# Designing a nanobody against a bacterial thioredoxin domain-containing protein

Our target was a bacterial thioredoxin domain-containing protein: MNPVHTESNSMHLRNKFSLMLFYRDDNRESQAMRIVINEAVQQFELQKIISIEEVEFDRENELCLRYKIYGFPTLLVFVNQELVEKYYGQIQKNDIEKILHELIHN

The starting nanobody, numbered sequentially along its chain, was: QVQLVESGGGLVQAGGSLRLSCAASGSISSIFGMGWYRQAPGKERELVAAINWYDGSTYYADSVKGRFTISRDNAKNTVYLQMNSLKPEDTAVYYCAAALLGSSSEYWGQGTQVTVSS

Predicted structure:
């Protein structure tokens, strides 16, 4: 048992909530969503319980097939490593805030 | 609300070809992408091919790559699946699906049977 990592490892090992954003660097809608998602997680002080993974869309055929991705941006929401929601295209700040609120209060 | 109507299924001998069509109607201005799925008896429904509605980029399952081609006609709100070099293992009900901008789920057609005899 490694006590130096006990609290941090417990939070990461549980990985209760995760967001995966499929994006492209040269796409304005993708950049806007990256910004809004990170700002909302910071605003609600959720950095320790919500993981954010950003996946560049272009070359990930296998991931696109696995998660049925039709383009970018696309946001995936996981609870306990299980996909629970998928949002196609840019969604607005207030929709992202509602998603986070429902995620942590369910 | 989006409605999807598939057509073009049928019985064909191995090595043959079929072309499936899927016409979308209703609130179609918000389509983000469309795809084809199939479900063989006793198996789970699987994604076969998908196309992004705006830039036309496409994705294929490994089992059909090189044999099947997805395409779109935005003026007709229709997606197509050209199926060449058909094999008996391609036998399934083929479903059209549409993903809408901002949605969390897909709309589905009723399915069309494709049967490939040996």
């Amino acid at each position: 048992m490694n006590p130096v990592h006990t609290e941090s490892n417990s939070m990461h090992l549980r990985n209760k909530f995760s967001l995966m954003l499929f994006y492209r660097d040269d796409n304005r809608e993708s950049q806007a969503m990256r910004i809004v998602i990170n700002e909302a997680v910071q605003q609600f002080e959720l950095q320790k319980i919500i993981s954010i993974e950003e996946v560049e869309f272009d070359r990930e055929n296998e991931l696109c097939l696995r998660y049925k991705i039709y383009g970018f941006p696309t946001l995936l929401v996981f609870v306990n490593q299980e996909l629970v929601e998928k949002y196609y295209g840019q969604i607005q700040k207030n929709d992202i805030e509602k998603i986070l609120h429902e995620l942590i209060h369910n | 609300q989006v409605q999807l109507v598939e057509s073009g299924g049928g019985l064909v001998q191995a090595g043959g070809s079929l072309r499936l069509s899927c016409a979308a109607s209703g609130s179609i201005s918000s389509i983000f992408g469309m795809g084809w799925y199939r479900q063989a008896p006793g198996k789970e429904r699987e994604l076969v091919a998908a196309i992004n509605w705006y830039d036309g980029s496409t994705y294929y399952a490994d089992s059909v790559k090189g044999r099947f081609t997805i395409s779109r006609d935005n003026a007709k709100n229709t997606v197509y699946l050209q199926m060449n070099s058909l094999k008996p293992e391609d036998t399934a009900v083929y479903y059209c699906a549409a993903a809408l901008l901002g949605s969390s789920s897909e709309y589905w057609g009723q399915g069309t049977q494709v049967t490939v005899s040996s």

Every structure and outcome you will see is a model prediction, and experiments might tell a different story.

## N52R

We began in the nanobody's CDR2, where N52 lay against the target's Y70 and hydrogen-bonded to its backbone. If I had to sum up the prediction for N52R, it'd be much worse. The model could no longer place the nanobody reliably. Arginine is long and charged, and probably could not reproduce asparagine's short reach to that backbone.

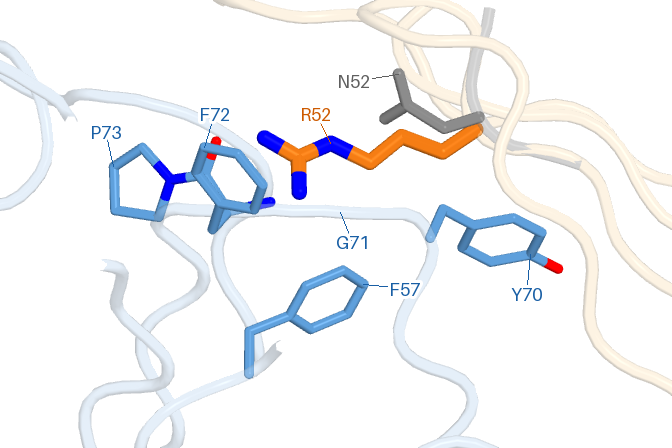
N52R laid onto the earlier design's pose near target F57 and Y70 to P73, with the old side chain gray, the new one orange and target residues blue. The close-ups each come from a single predicted structure, whose polar contacts are dashed; the text follows the consensus of the predictions, so the two can differ.

## F32Y/L100V

F32, in CDR1, nestled among the target's Y70, G71, F72, Y88 and G89, while L100, in CDR3, just grazed Y88. The F32Y/L100V variant's predicted affinity probably sank below the baseline, our best design so far.

Y32 kept that packing and added hydrogen bonds to the backbone of target F72 and P73. V100 remained marginal, and the nanobody's Y59 lost its packing on target C64. Burying a hydroxyl may have cost more than the bonds repaid, though either substitution could be responsible.

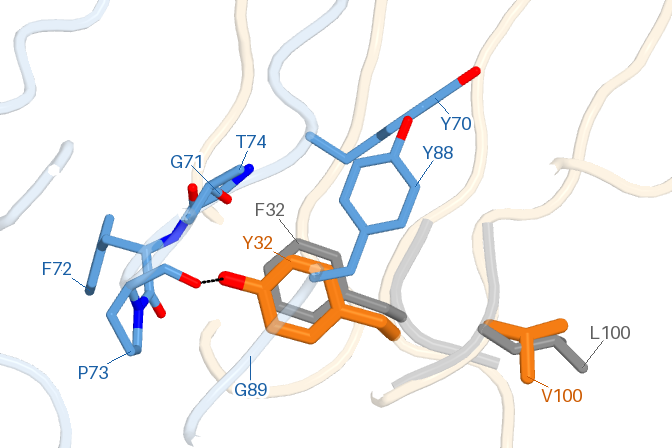
F32Y/L100V with target Y70 to T74, Y88 and G89.

## S104K

In CDR3, S104 rested on Y87 in a target strand. Seemingly, the S104K variant's predicted affinity was about the same as the baseline's. Lysine kept that contact and formed a salt bridge with target E85, but such bridges often gain little when they compete with water. Serine stayed.

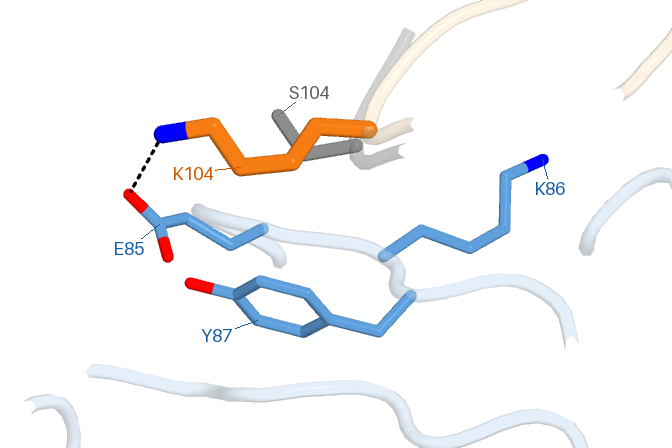
S104K beside target E85, K86 and Y87.

## L101M/S104L

This trial paired S104, on target Y87, with its CDR3 neighbor L101, which only brushed target Y88. My verdict on the prediction for L101M/S104L would be far worse. No dependable binding arrangement emerged. These positions flank G102 and S103, whose backbones paired with target Y88, so disturbing that stretch is one possible cause.

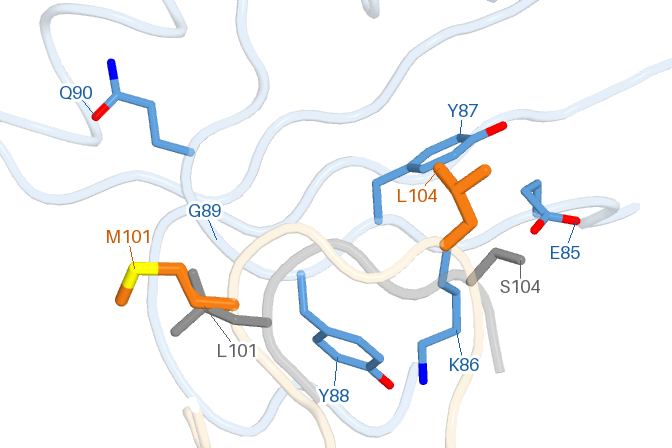
L101M/S104L along target E85 to Q90.

## Y59I

Back in CDR2, Y59 packed against the target's F57 and C64. The Y59I variant's computed affinity probably rose above the baseline.

Isoleucine made only light contact with target C64, L65 and I69, while in CDR3, S104 gained packing on target E85 and E106 on target Y88. Perhaps the smaller side chain let the nanobody settle more comfortably. We carried Y59I forward.

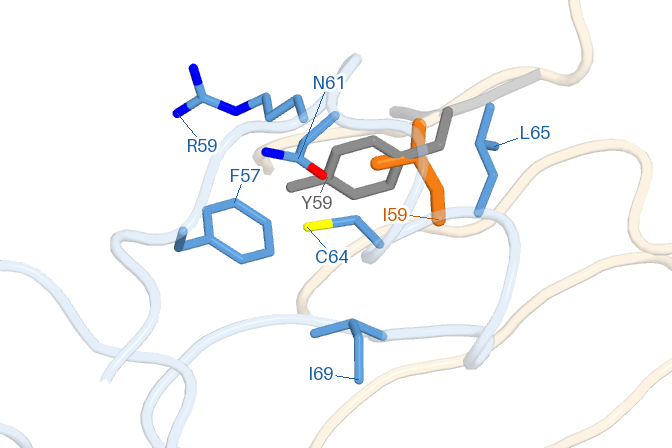
Y59I among target F57, R59, N61, C64, L65 and I69.

## M34P/A99L

M34, in CDR1, skimmed the target's Y70, and A99, in CDR3, sat against both Y70 and Y88. The M34P/A99L variant's modelled affinity seemed far lower than the baseline's, and its position on the target became uncertain. Proline could have distorted the nanobody's backbone, or leucine could have crowded the tyrosines. This trial couldn't separate the two.

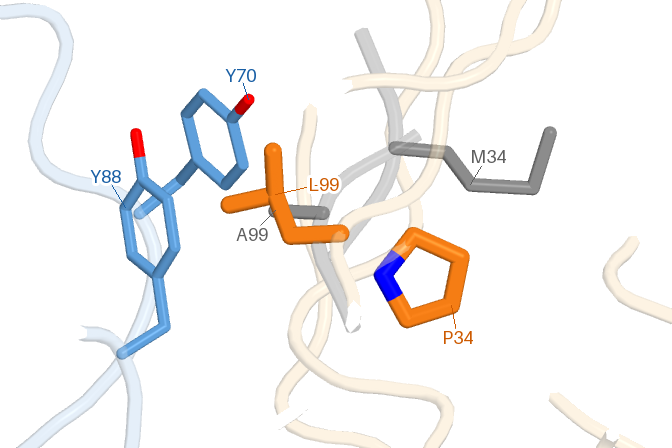
M34P/A99L near target Y70 and Y88.

## A50W

A50, in CDR2, offered just a methyl group to the target's Y70. If I had to sum up the prediction for A50W in a word, it'd be neutral.

Yet the nanobody shifted. W50 and framework L47 now packed on Y70, and Y54 in CDR2 reached target F72, hydrogen-bonding to its backbone. In exchange, F32 left Y70, and framework Y37 lost both its hydrogen bond to Y70 and its packing on target K68. Gains and losses apparently cancelled, and the baseline stood.

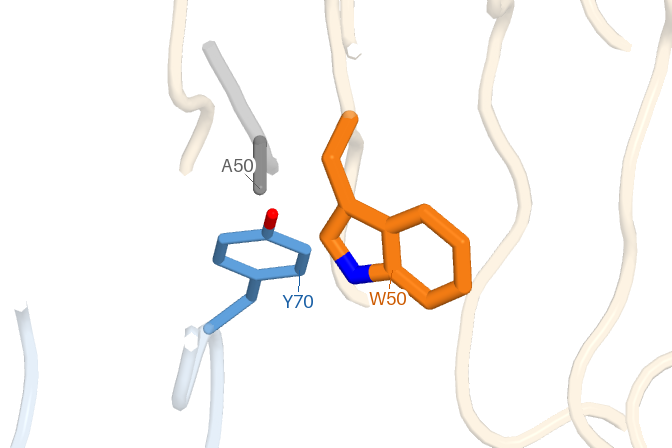
A50W against target Y70.

## L101W

In the baseline, L101 of CDR3 leaned on the target's G89. The L101W variant's predicted affinity probably stayed level with the baseline. The larger ring extended across target E29, G89 and Q90, but the nanobody's N52 lost its hydrogen bond to the Y70 backbone, which may have offset the added surface. We kept leucine.

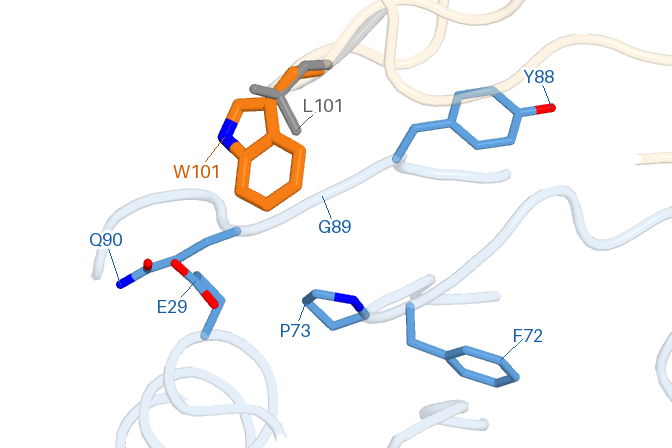
L101W with target E29, F72, P73 and Y88 to Q90.

## F32P/G102R

Here we had F32, surrounded by the target's Y70 to F72, Y88 and G89, and G102, hydrogen-bonded backbone to backbone with Y88. Seemingly, the computed affinity of F32P/G102R was far below the baseline's. The model found no convincing complex. Proline removed an aromatic ring, and arginine added bulk where the two backbones met; either might have been enough.

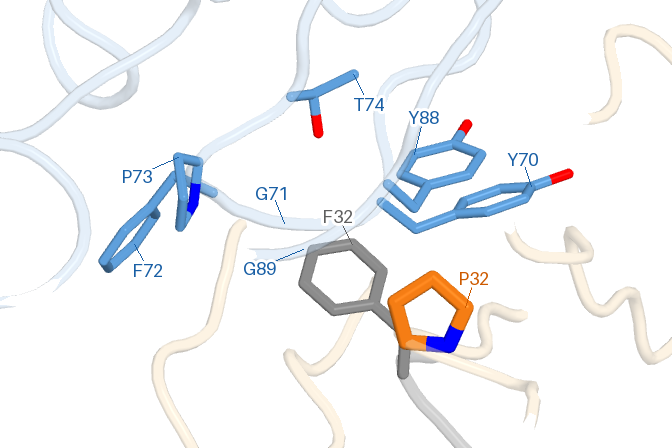
F32P near target Y70 to T74, Y88 and G89.

## I28T/A99W

I28, in CDR1, had no lasting contact with the target, whereas A99 touched its Y70 and Y88. I'd sum up the prediction for I28T/A99W as much worse, with no trustworthy placement. Both pairs that enlarged A99 had now fared badly, which suggests limited room there, although neither isolated that position.

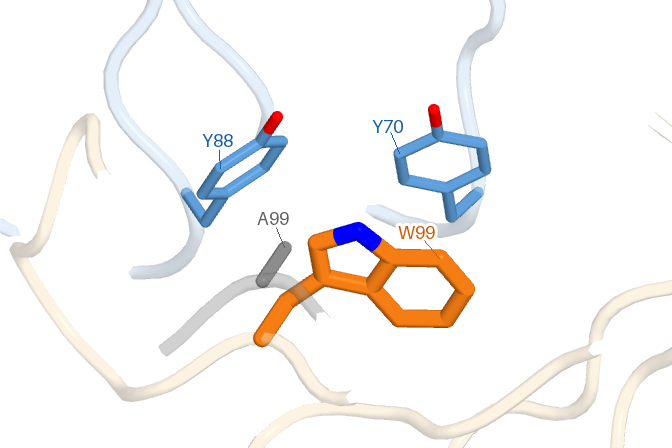
A99W near target Y70 and Y88.

## M34F/L100Q

Next came two peripheral residues, M34 at the edge of target Y70 and L100 at the edge of target Y88. The M34F/L100Q variant's predicted affinity probably climbed above the baseline.

Both new side chains still only brushed those tyrosines, so the contacts don't explain the gain. Phenylalanine may have supported the nanobody's loops, or glutamine may have suited an exposed site. Both joined Y59I in the baseline.

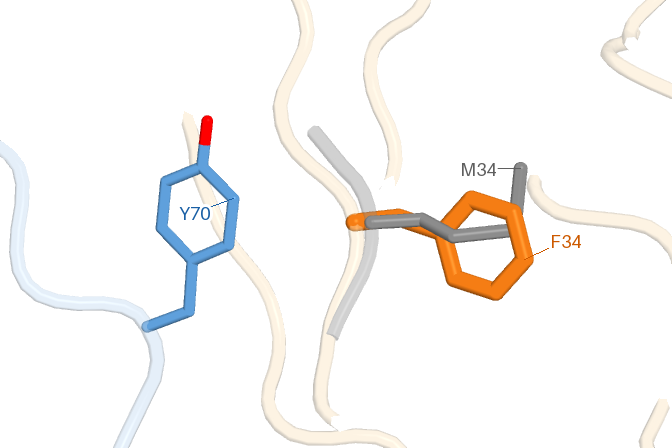
M34F near target Y70.

## S104D

By now, S104 hydrogen-bonded to the target's E85 as well as resting on Y87. The S104D variant's modelled affinity appeared lower than the baseline's.

Aspartate instead packed on target K86 and paired with its backbone. Elsewhere, I59 gained packing on target I69, and E106 a hydrogen bond to target Y70. The likely cost was a negative charge near E85, where neutral serine and positive lysine had both been accommodated.

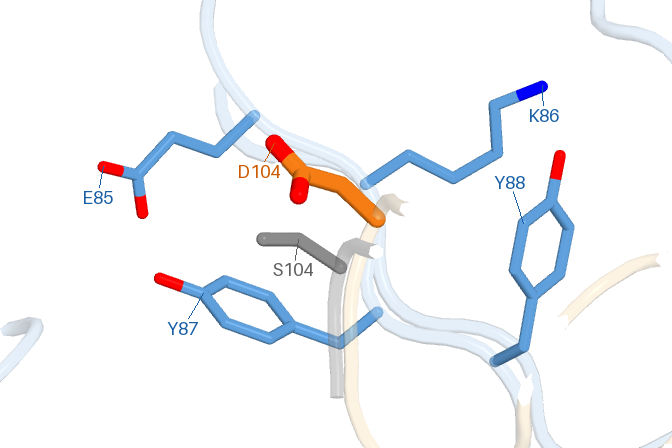
S104D beside target E85 to Y88.

## A50W/L101W

This trial revisited A50, on the target's Y70, together with L101, now lightly touching target Y88, G89 and Q90. If I had to sum up the prediction for A50W/L101W, it'd be far better.

The nanobody shifted again. W50 and L47 packed on target Y70, W101 covered E29, G89 and Q90, Y54 bonded to the F72 backbone, and I59 met the target's R59. F32 let go of Y70, and Y37 of both Y70 and K68.

Each tryptophan had been neutral alone, so the shift associated with W50 may have let W101 contribute. But the baseline had also acquired M34F/L100Q since those trials, which could have mattered. We kept both tryptophans.

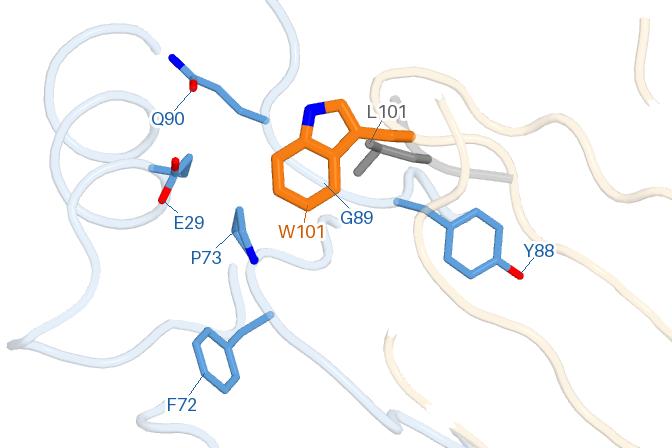
L101W with target E29, F72, P73 and Y88 to Q90.

## W50I

In the new baseline, W50 lay against the target's Y70. The W50I variant's computed affinity probably fell below that baseline.

Isoleucine packed on target K68 and Y70, and the earlier contacts of F32 and Y37 returned. However, L47 and I59 came off Y70, and Y54 lost its bond to target F72. A hydrophobic side chain alone was apparently insufficient; the broad ring seemed to hold the shifted arrangement.

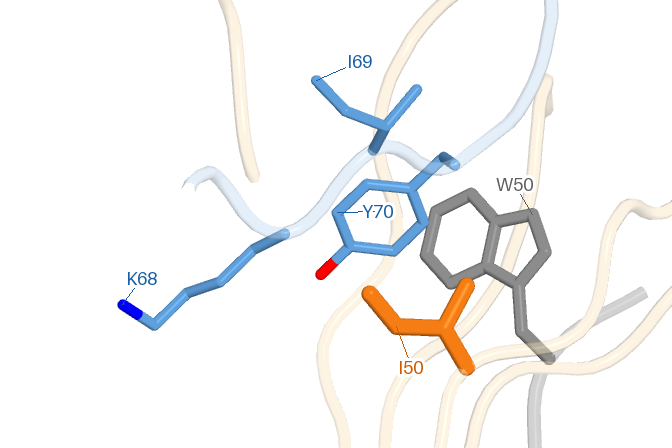
W50I beside target K68, I69 and Y70.

## N52M/S103L

Both of these residues hydrogen-bonded to the target's backbone, N52 at Y70, and S103, through its own backbone, at Y88. Seemingly, the predicted affinity of N52M/S103L was far lower than the baseline's, and the docking became unreliable. Methionine lacks asparagine's amide, which fits what we saw with N52R, but leucine might also have disrupted the CDR3 pairing.

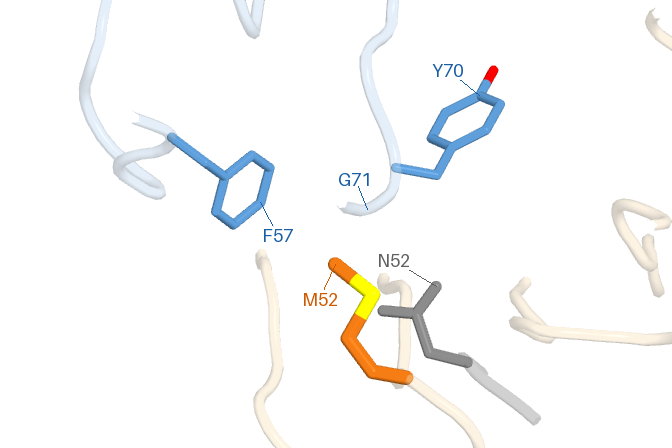
N52M near target F57, Y70 and G71.

## F32K

F32 was still packed among the target's G71, F72, Y88 and G89. I'd sum up the prediction for F32K as far worse. The model couldn't settle on a binding position. This substitution came alone, and it suggests that a flexible, charged side chain is a poor match for a site lined with rings and glycines.

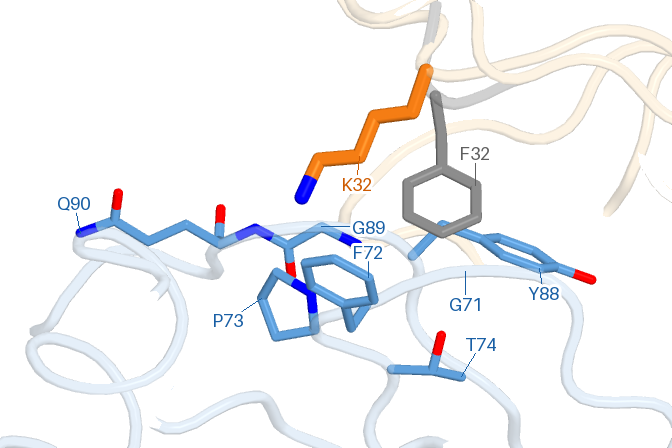
F32K laid onto the earlier design's pose, near target G71 to T74 and Y88 to Q90.

## W50A/W101S

W50 rested on the target's Y70, and W101 spanned its E29, G89 and Q90. The W50A/W101S variant's modelled affinity probably sank far below the baseline.

Alanine still touched Y70, but serine only grazed target Y88 and G89. The nanobody moved, regaining the old F32 and Y37 contacts while losing those of L47 and I59 with Y70, and the Y54 bond to F72. That supports the value of the two rings together, without dividing the credit.

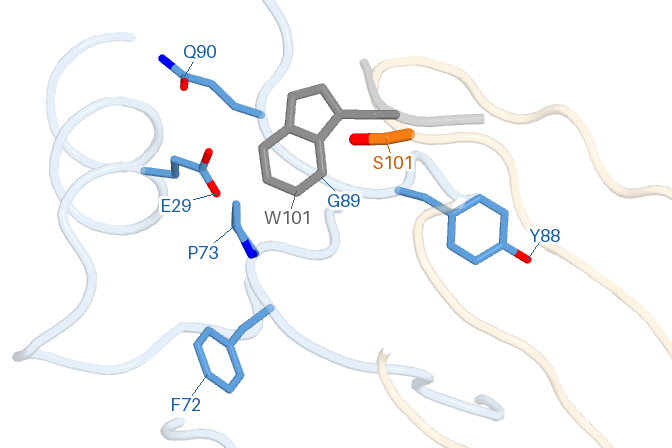
W101S with target E29, F72, P73 and Y88 to Q90.

## What this target wants from a binder

The best design carried M34F/A50W/Y59I/L100Q/L101W. It was predicted to bind far better than the start, with a confidently modelled interface.

Its sequence was: QVQLVESGGGLVQAGGSLRLSCAASGSISSIFGFGWYRQAPGKERELVAWINWYDGSTIYADSVKGRFTISRDNAKNTVYLQMNSLKPEDTAVYYCAAAQWGSSSEYWGQGTQVTVSS

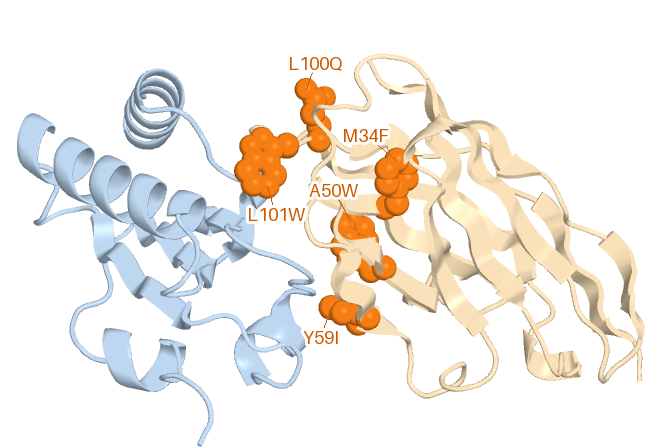
The whole final complex, with the target pale blue, the nanobody pale orange and side chains that differ from the start as orange spheres.

So, what did the predictions favor? The interface centered on the target's Y70 to F72 loop and its E85 to Q90 stretch. Between them, the models preferred phenylalanine at nanobody position 32. They favored tryptophans together at 50 and 101, the first on target Y70 alongside L47 and I59, the second across target E29, G89 and Q90.

They also favored keeping the hydrogen bonds to the target's backbone: N52 to Y70, Y54 to F72, and G102 and S103 to Y88. Small residues at 99, 102 and 103 looked safest, though those positions were only changed in pairs. Serine or lysine suited 104, isoleucine beat tyrosine at 59, and F34 and Q100 helped as a pair.

The predictions argued against lysine at 32, arginine at 52, aspartate near target E85, and shrinking the tryptophans. Pairs that put proline in CDR1 also fared badly. And an extra hydrogen bond or salt bridge was no guarantee of better predicted binding.